We start with a nanobody docked against Prp, the ribosomal processing cysteine protease from Thermanaerovibrio.

Here is the target: MTRVTFFFKGGLIVGFEAVGHSGAAARGEDVVCAAVSTLLQALELGMIQVVGVKNPDFQVDPRKPLRRMVWGQLEGEGWRVLVETVRLSLKSLASSYPKYIVVSEVERNDLSF

And here is the starting design: QVQLQESGGGLVQAGGSLRLSCAASGYSISNFDMGWYRQAPGKEREFVAAIYWFGITNYADSVKGRFTISRDNAKNTVYLQMNSLKPEDTAVYYCAAQSLFDISAAYWGQGTQVTVSS

Predicted complex (target, then binder):
């Protein structure tokens, strides 16, 4: 199962963390994991190269496996369109394939920006 | 298919320098986030440095200012330049790769020993 958690602070999405499945994927789970990974890559690309976020807190841990990006509190609207598009796409995947992906949202008042 | 091979480890006196290399085969490193990890005897493997697919880098606090990660996509190789080495840097150093298109796909090298004598 692939787990995607969006981090909220002050009513805004400030980042995400994704934890991939351990071991070999079942047939069908590999397709869902690839779809999730591609959507998250698009989110990262859009934040860095289109929105122009400088110095995000970026973490990858191949042991878990884990991928995390925290961009913090941003101004304007363009980044919100990007994040909401990816979040809603992932929620649609989770609705269709609840055995392979779960999407959660968590308040992270401990994050500093 | 995906293979990582570290090299450049060895014995060095404190204050010295070493450059580690991680040569990849079977795929292009441009589609991976690359990193260095280390494990001392009796300890867990710990993060050292990463270079992400956008060229963003990250370092453990214990190595900031002393170590520099870089990559050469044409040579399909990642480097770790280690300067001002300390006995505490003694460990087996592992290269790791995580796929951009499958967050569950990760690959590890066999490791190279770095020993820093006082």
């Amino acid at each position: 199962m692939t787990r995607v958690t969006f981090f909220f602070k002050g009513g805004l999405i400030v980042g995400f963390e994704a934890v991939g499945h351990s071991g070999a994927a079942a047939r069908g789970e590999d397709v869902v994991c690839a779809a999730v990974s591609t959507l998250l890559q698009a989110l990262e690309l859009g934040m860095i190269q289109v929105v122009g976020v400088k110095n995000p807190d970026f973490q990858v841990d191949p042991r878990k496996p884990l991928r995390r990006m925290v961009w913090g509190q941003l101004e304007g609207e363009g980044w919100r369109v990007l994040v909401e598009t990816v979040r809603l796409s992932l929620k649609s995947l989770a609705s269709s394939y609840p055995k392979y992906i779960v999407v959660s949202e968590v308040e992270r008042n401990d994050l500093s920006f | 298919q995906v293979q990582l091979q570290e090299s450049g480890g060895g014995l060095v006196q404190a204050g010295g320098s070493l450059r580690l290399s991680c040569a990849a085969s079977g795929y292009s490193i441009s589609n991976f986030d690359m990193g260095w990890y280390r494990q001392a005897p009796g300890k867990e493997r710990e993060f050292v440095a990463a270079i992400y697919w956008f060229g963003i880098t990250n370092y453990a606090d214990s190595v900031k200012g002393r170590f520099t990660i870089s990559r050469d996509n044409a040579k399909n190789t990642v480097y770790l330049q280690m300067n001002s080495l300390k006995p505490e840097d003694t460990a087996v150093y592992y290269c790791a790769a995580q796929s951009l298109f499958d967050i569950s796909a990760a690959y590890w090298g066999q490791g190279t020993q770095v020993t820093v004598s006082s």

Every structure and binding outcome that follows is computed, and none has been measured. Numbering runs sequentially along each chain, with no antibody scheme.

The nanobody's CDR2 lies against a target helix bearing Gln41, Glu44, Leu45 and Ile48, and against the strand around Phe58. Its framework meets the target's Pro62 and Arg63, while CDR3 reaches the target's Gly20, His21 and Ser37. From CDR1, Asp33 makes a salt bridge with target Arg67. All substitutions are in the binder, each made on the best design so far.

## Variant 1: Gln98Met

Gln98, in CDR3, rests on target Val60 and hydrogen-bonds to Arg67. Engineered into the starting design, Gln98Met is predicted to tighten binding, and we carry it forward. Methionine gives up the hydrogen bond but lies along target Val60, Asp61, Pro62 and Pro65, while binder Ala96 also reaches Pro62. A flexible, nonpolar chain probably suits this valine and proline surface better than an amide does.

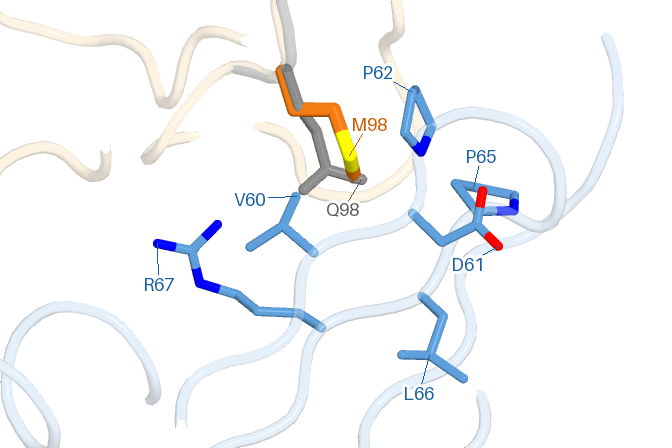
Gln98Met, with the old side chain gray, the new one orange, and target residues including Val60, Pro62 and Pro65 blue. Only one of the repeated predictions is pictured each time, with dashes for its possible hydrogen bonds; the text counts only contacts that most of the models share.

## Variant 2: Tyr52Met + Phe54His + Ile56Val

In CDR2, Tyr52 hydrogen-bonds to the backbone of target Phe58, Phe54 covers the helix from Glu44 to Gln49, and Ile56 touches target Pro56 and Phe58. In this triple variant, predicted recognition of the target is far poorer. Met52 loses the backbone bond, Val56 trades target Phe58 for Ile48, and His54 bonds to target Glu44 but leaves Leu45 and Gln49. Thinner hydrophobic cover may contribute, though we cannot single out one substitution.

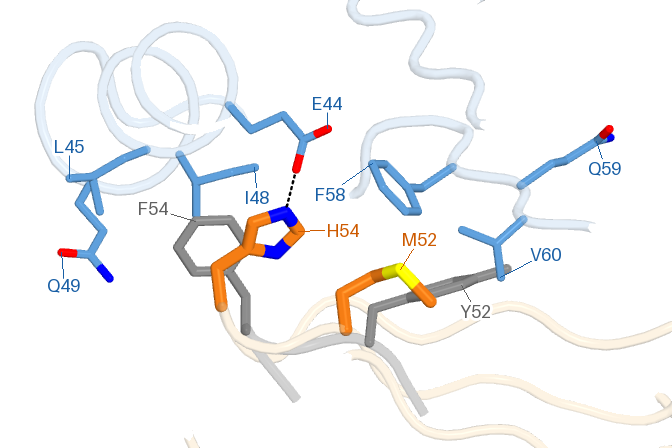
Phe54His and Tyr52Met beside target Glu44, Leu45, Ile48 and Phe58.

## Variant 3: Phe101Thr

Phe101, in CDR3, leans on target Gln41. Put simply, Phe101Thr is expected to leave this binder sticking about as before, so phenylalanine stays. Threonine only grazes target Ala34, Ser37 and Gln41, which suggests that the ring's contact adds little.

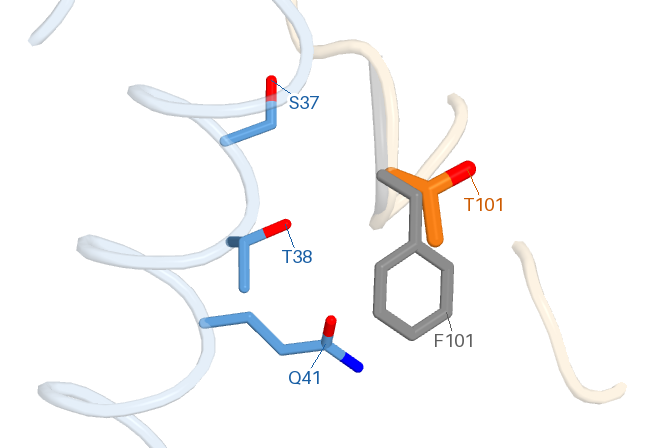
Phe101Thr near target Ser37, Thr38 and Gln41.

## Variant 4: Asp33Ser

Now to CDR1, where Asp33 touches target Val60 and pairs with Arg67. After Asp33Ser, modelled binding deteriorates. Serine still reaches Val60, but the salt bridge is gone, as is the hydrogen bond from binder Trp53 to target Glu44. The likely cost is leaving the target's arginine without its countercharge.

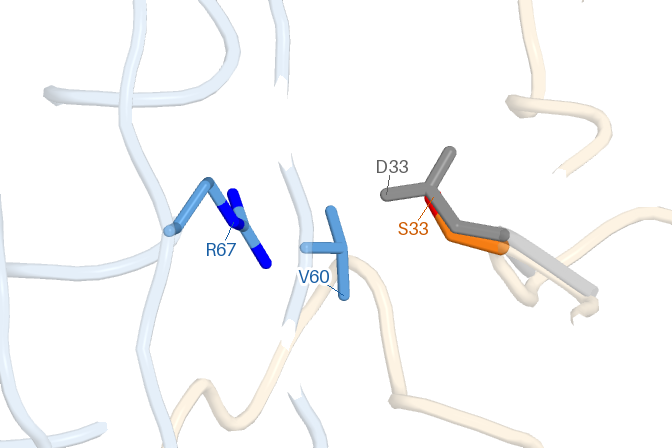
Asp33Ser with target Val60 and Arg67.

## Variant 5: Phe54Trp

Phe54 of CDR2 contacts target Glu44, Leu45, Ile48, Gln49 and Phe58. In the prediction, Phe54Trp appears to impair binding. Tryptophan retains only Ile48 and Phe58. The larger ring thus touches less of the helix, perhaps because it cannot settle into the same space.

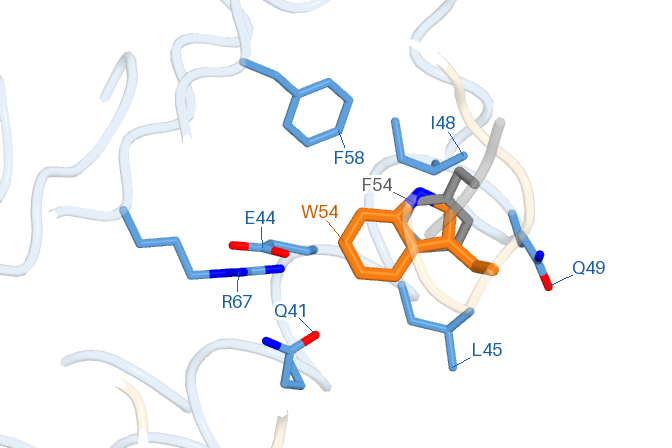
Phe54Trp against target Glu44, Leu45, Ile48, Gln49 and Phe58.

## Variant 6: Met98Phe

We return to Met98, stretched along target Val60, Asp61, Pro62 and Pro65. Built into the best design so far, Met98Phe loosens predicted binding sharply. The ring holds Val60 and Pro62 but misses the other two, and binder Asp33 slips off Val60. Being hydrophobic seems insufficient here, since a rigid ring probably cannot follow the surface as methionine does.

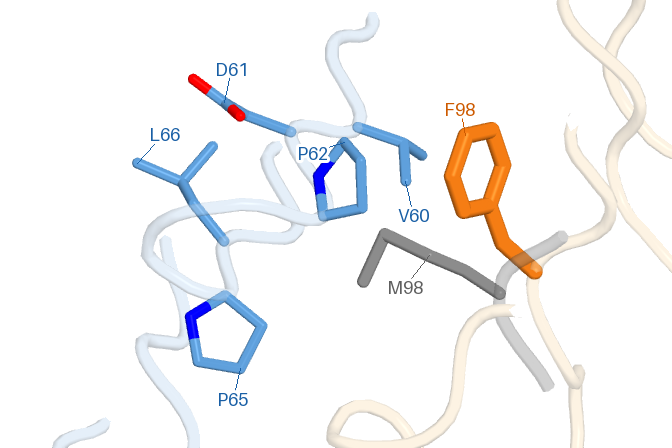
Met98Phe alongside target Val60, Asp61, Pro62 and Pro65.

## Variant 7: Phe101Pro

Here Phe101, the CDR3 ring on target Gln41, becomes proline. In the Phe101Pro variant, computed recognition is much poorer. Proline merely brushes the target helix between Cys33 and Gln41. Threonine gave up the same packing without penalty, so the likelier cause is the backbone: proline restricts its angles and removes an amide hydrogen, which may distort the loop.

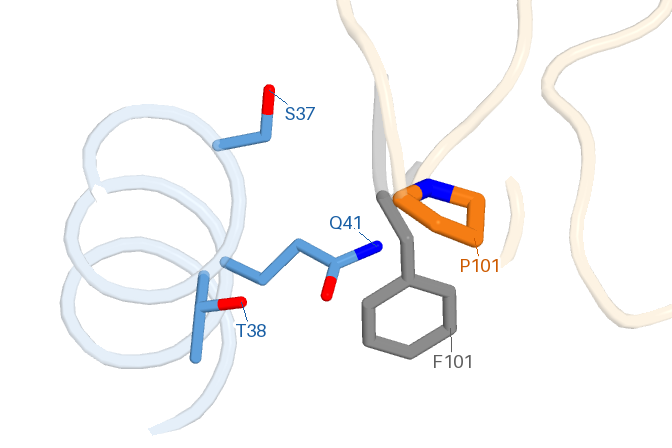
Phe101Pro facing target Ser37, Thr38 and Gln41.

## Variant 8: Tyr52Arg

Tyr52, in CDR2, sits on target Phe58 and Val60 and bonds to the Phe58 backbone. Simply put, Tyr52Arg is predicted to leave the binder holding on much as before, and we keep tyrosine. Arginine stays on Phe58 and forms a salt bridge with target Glu44, but it loses the backbone bond and comes close to the target's positive Arg67. These effects plausibly cancel.

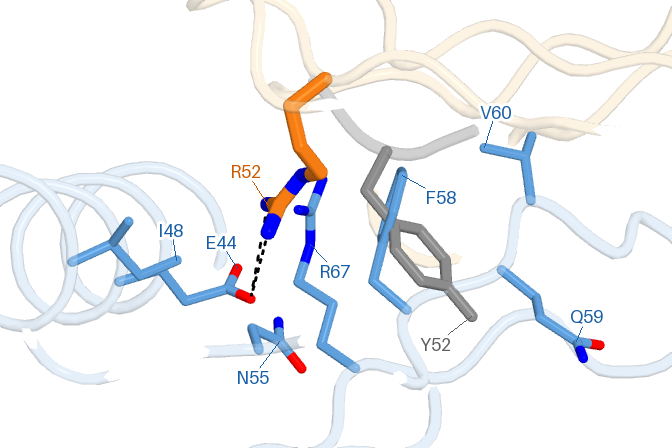
Tyr52Arg among target Glu44, Phe58, Val60 and Arg67.

## Variant 9: Asp102Tyr

Asp102, in CDR3, only skims target Cys33 and Ser37. Predicted binding after Asp102Tyr weakens. Tyrosine finds target Asp30 and its loop neighbors gain contacts, while binder Asp33, Ala96 and Met98 lose contacts along target Val60 to Pro62. A gain at one edge may be pulling the binder away from another.

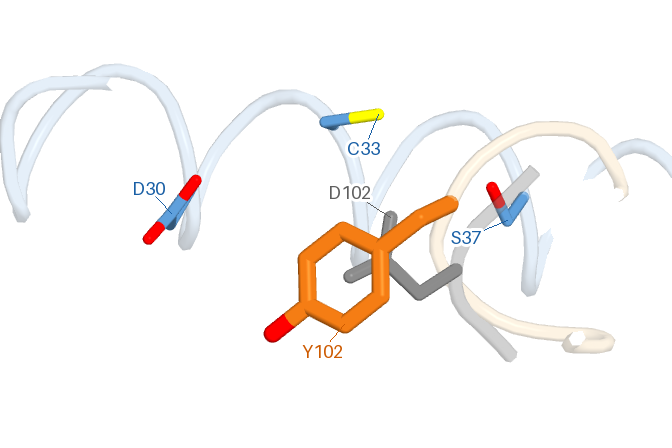
Asp102Tyr near target Asp30, Cys33 and Ser37.

## Variant 10: Ser104Arg

Ser104 of CDR3 tucks against target Gly20 and His21, hydrogen-bonding to both the backbone and the side chain of the histidine. Ser104Arg appears to impair modelled binding. Arginine touches target His21, Ala25 and Cys33 and makes a salt bridge with Glu29, but both hydrogen bonds disappear. The new charge pair probably cannot repay the loss of that close polar fit.

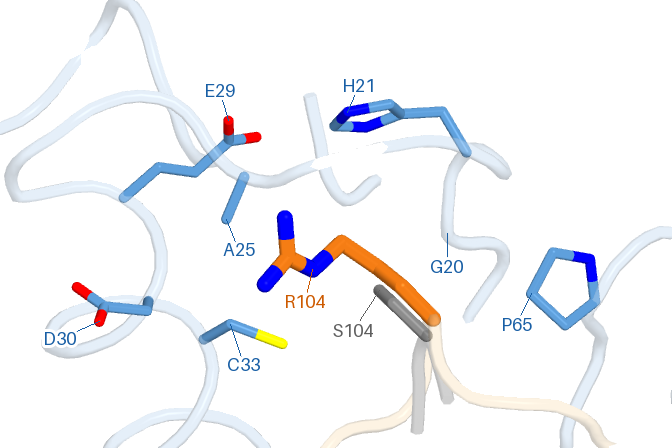
Ser104Arg with target Gly20, His21, Ala25 and Glu29.

## Variant 11: Tyr52His + Phe54Leu + Ala96Ile

In CDR2, Tyr52 lies on target Phe58 and Val60, and Phe54 on the helix. In CDR3, Ala96 touches target Pro62. Engineered together into the best design so far, these substitutions greatly tighten predicted binding, and all three go forward.

His52 hydrogen-bonds to target Glu44 and contacts Phe58 and Met69. Leu54 rests on target Leu45 and Ile48, and Ile96 stays on Pro62. The backbones of binder Met98 and Ser99 also gain hydrogen bonds to target Arg67. Histidine may satisfy Glu44 without arginine's charge repulsion, and isoleucine may fill space that alanine left, but the credit belongs to the set.

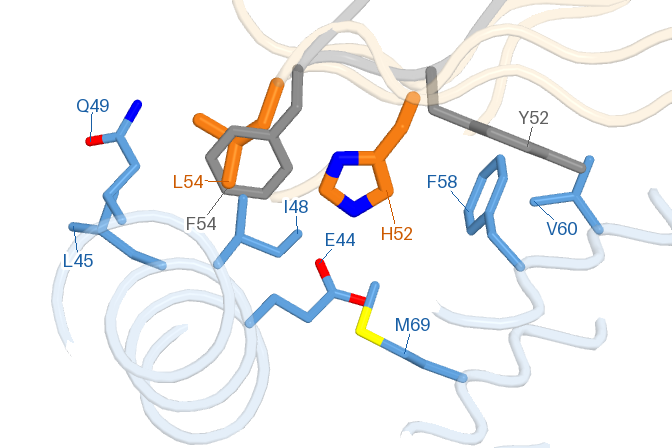
Tyr52His and Phe54Leu among target Glu44, Leu45, Ile48, Phe58 and Met69.

## Variant 12: Leu100Val

Leu100, in CDR3, makes only glancing contact with target Ser37, Gln41 and Arg67. In the Leu100Val variant, predicted recognition is better, so valine joins the design. It settles on Gln41, and binder Ile103 gains contact with target Arg67. The shorter, beta-branched side chain may seat the loop more snugly.

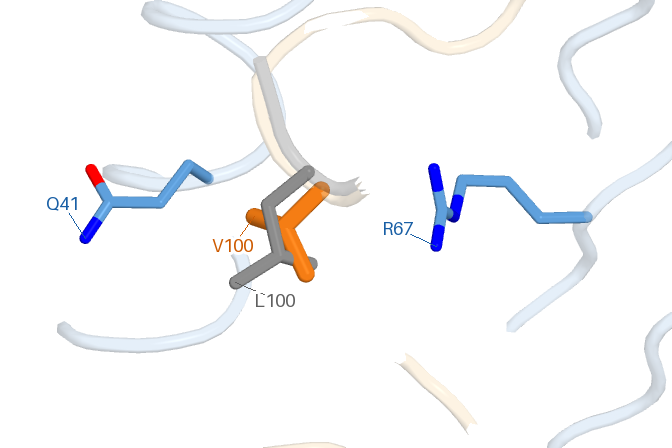
Leu100Val beside target Gln41 and Arg67.

## Variant 13: Asn58Phe

The binder's Asn58, in CDR2, touches the target's Phe58 and hydrogen-bonds to its backbone. Put simply, Asn58Phe is expected to make this binder stick far less tightly. The new ring contacts target Phe58 and Gln59 but cannot make that bond, and binder Tyr37 loses its own bond to the backbone of target Val60. This strand edge seems to need polar partners.

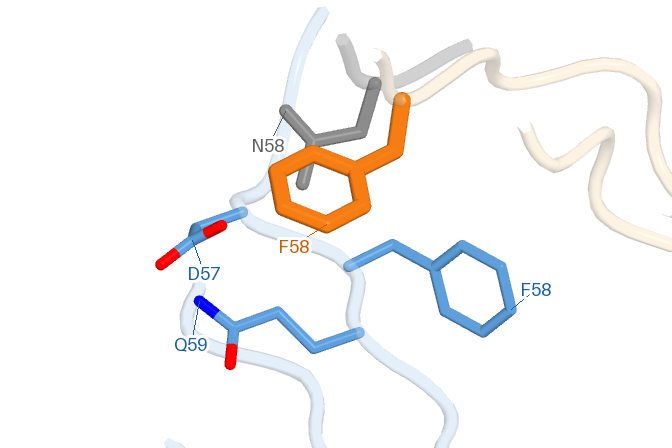
Binder Asn58Phe next to target Asp57, Phe58 and Gln59.

## Variant 14: Thr57Gly

Next door in CDR2, Thr57 scarcely reaches target Phe58. After Thr57Gly, computed binding remains comparable, and threonine stays. Glycine is just as marginal a contact and nothing else shifts, so this side chain probably does little at the interface.

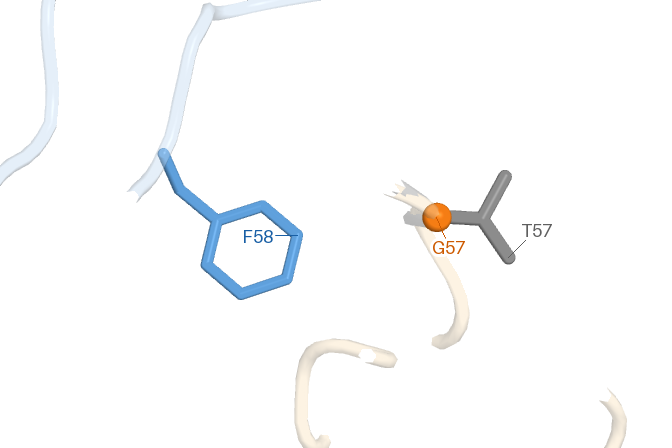
Thr57Gly near target Phe58.

## Variant 15: Ile56Val + Ser99Arg + Ile103Lys

Ile56 of CDR2 contacts target Ile48, Pro56 and Phe58. In CDR3, the Ser99 backbone bonds to target Arg67, while Ile103 lies against target Gly20, Ser37 and Arg67, its backbone bonded to Ser37. Together, these substitutions appear to impair predicted binding severely. Val56 loses target Ile48, Arg99 hardly meets target Arg67, and Lys103 moves to target Cys33. Both backbone bonds vanish. Added positive charge near Arg67 could be responsible, although no substitution is tested alone.

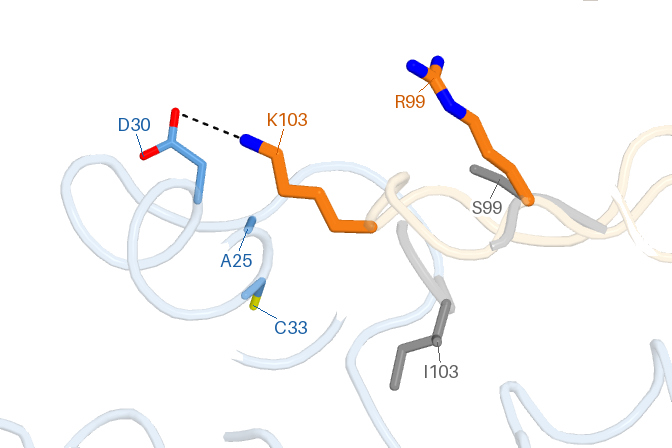
Ile103Lys and Ser99Arg, with the old binder laid onto the new pose, near target Ala25, Asp30 and Cys33.

## Variant 16: Ile96Leu

Ile96, at the base of CDR3, presses on target Pro62. Introduced into the best design so far, Ile96Leu greatly loosens modelled binding. Leucine still touches Pro62, so that contact does not explain the result. Nearby, binder Tyr37 loses its bond to target Val60, and binder Asp33 and Met98 lose some packing. Moving the side chain's branch point may disturb these neighbors.

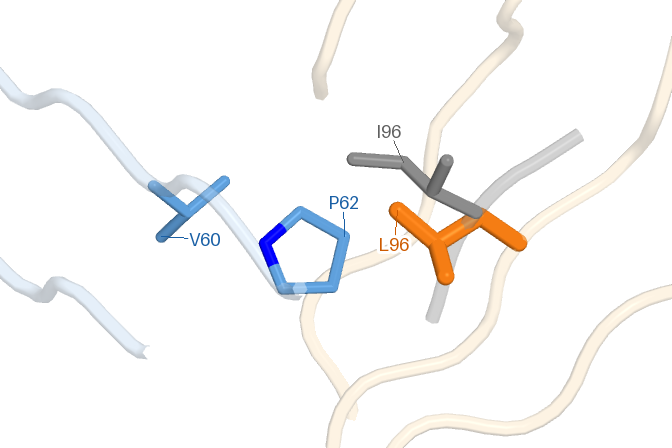
Ile96Leu with target Val60 and Pro62.

## Variant 17: Ser104Asn

We come back to Ser104, which touches target Gly20 and hydrogen-bonds to His21. In the Ser104Asn variant, predicted recognition is essentially unchanged, and we keep serine. Asparagine leaves Gly20 but preserves the bonds to the histidine's backbone and side chain. Set beside the arginine result, this suggests that those bonds are what the position contributes.

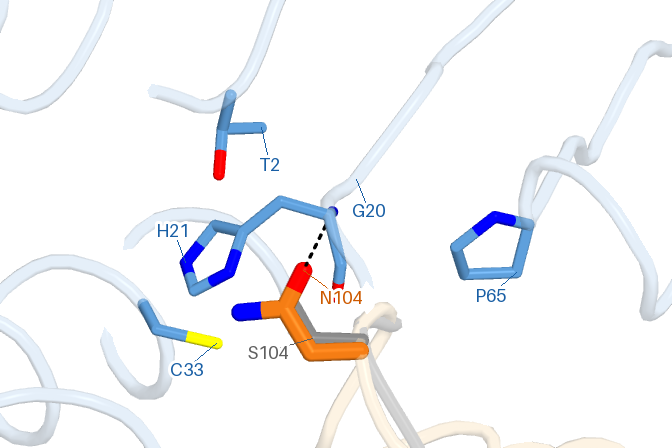
Ser104Asn beside target Gly20 and His21.

## Variant 18: Trp53Ser

Trp53, in CDR2, covers target Gln41 and Leu45 and hydrogen-bonds to Glu44. In plain terms, Trp53Ser is predicted to make the binder stick less tightly. Serine finds no lasting contact, and binder Asp33 now sits near the like-charged target Glu44. The indole probably matters because it offers both a broad surface and a hydrogen-bond donor.

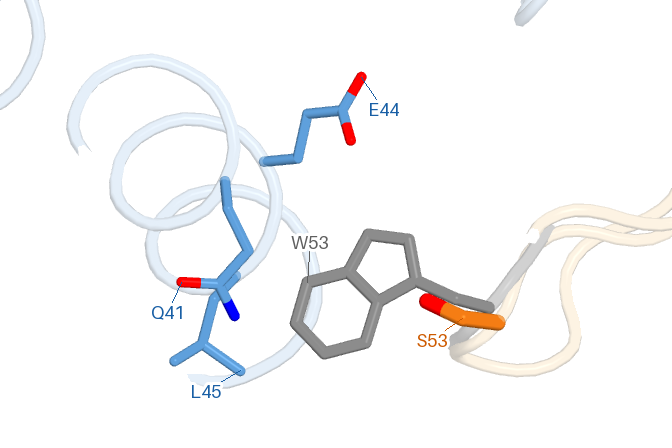
Trp53Ser opposite target Gln41, Glu44 and Leu45.

## Variant 19: His52Tyr + Ile103Phe + Ser104Gly

His52 of CDR2 bonds to target Glu44, while in CDR3 Ile103 lies on target Gly20, Ser37 and Arg67, and Ser104 bonds to target His21. After these three substitutions, computed binding deteriorates steeply. Tyr52 trades Glu44 for the backbone of target Phe58. Phe103 spreads over target residues including Ala18, Pro65 and Leu66, but Gly104 loses the His21 bonds, and binder Tyr37 loses its bond to target Val60. The lost hydrogen bonds may outweigh the wider packing, though we cannot separate the three effects.

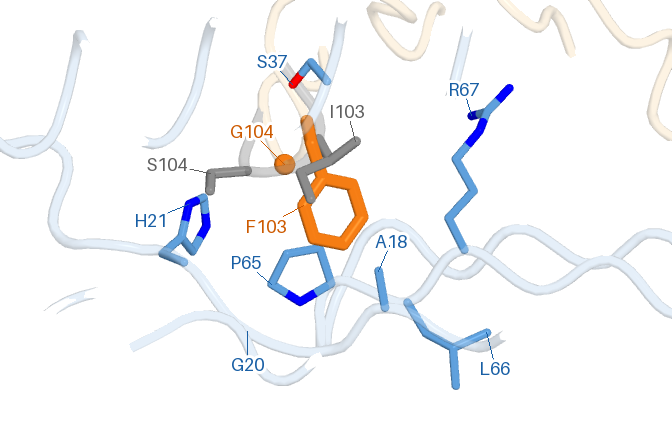
Ile103Phe and Ser104Gly among target Ala18, His21, Ser37, Pro65 and Arg67.

## What this target wants

The best design overall carries Tyr52His + Phe54Leu + Ala96Ile + Gln98Met + Leu100Val. It is predicted to bind far better than the start, with a confidently modelled interface.

Here is its sequence: QVQLQESGGGLVQAGGSLRLSCAASGYSISNFDMGWYRQAPGKEREFVAAIHWLGITNYADSVKGRFTISRDNAKNTVYLQMNSLKPEDTAVYYCIAMSVFDISAAYWGQGTQVTVSS

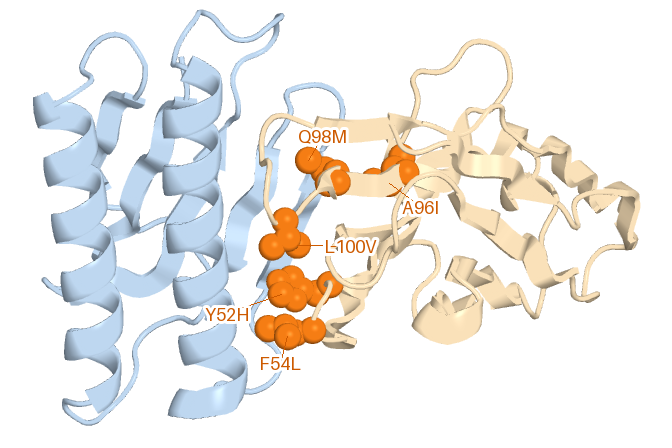
The whole final complex, with the target pale blue, the binder pale orange, and side chains that differ from the start as orange spheres.

The predictions favor nonpolar side chains of particular shapes in CDR3: flexible methionine at 98 along target Val60 to Pro65, isoleucine at 96 on target Pro62, and compact valine at 100 on target Gln41. Against the target helix, they favor tryptophan at 53, with histidine at 52 and leucine at 54, a pair supported only in combination with Ile96.

They also favor keeping the polar anchors: aspartate at binder 33 for target Arg67, asparagine at binder 58 for the backbone of target Phe58, and a small hydrogen-bonding residue at 104 for target His21. The bonds from binder Tyr37 and from the backbones of Ser99 and Ile103 look worth preserving too, on less direct evidence. Binder position 57 tolerates glycine, and 101 tolerates threonine.

What the predictions disfavor is phenylalanine at binder 58 or 98, tryptophan at 54, tyrosine at 102, leucine at 96, proline at 101, arginine at 104, serine at 33 or 53, and possibly positive charge at 99 and 103. On this target, they reward a close fit that keeps the polar anchors in place more than they reward added bulk.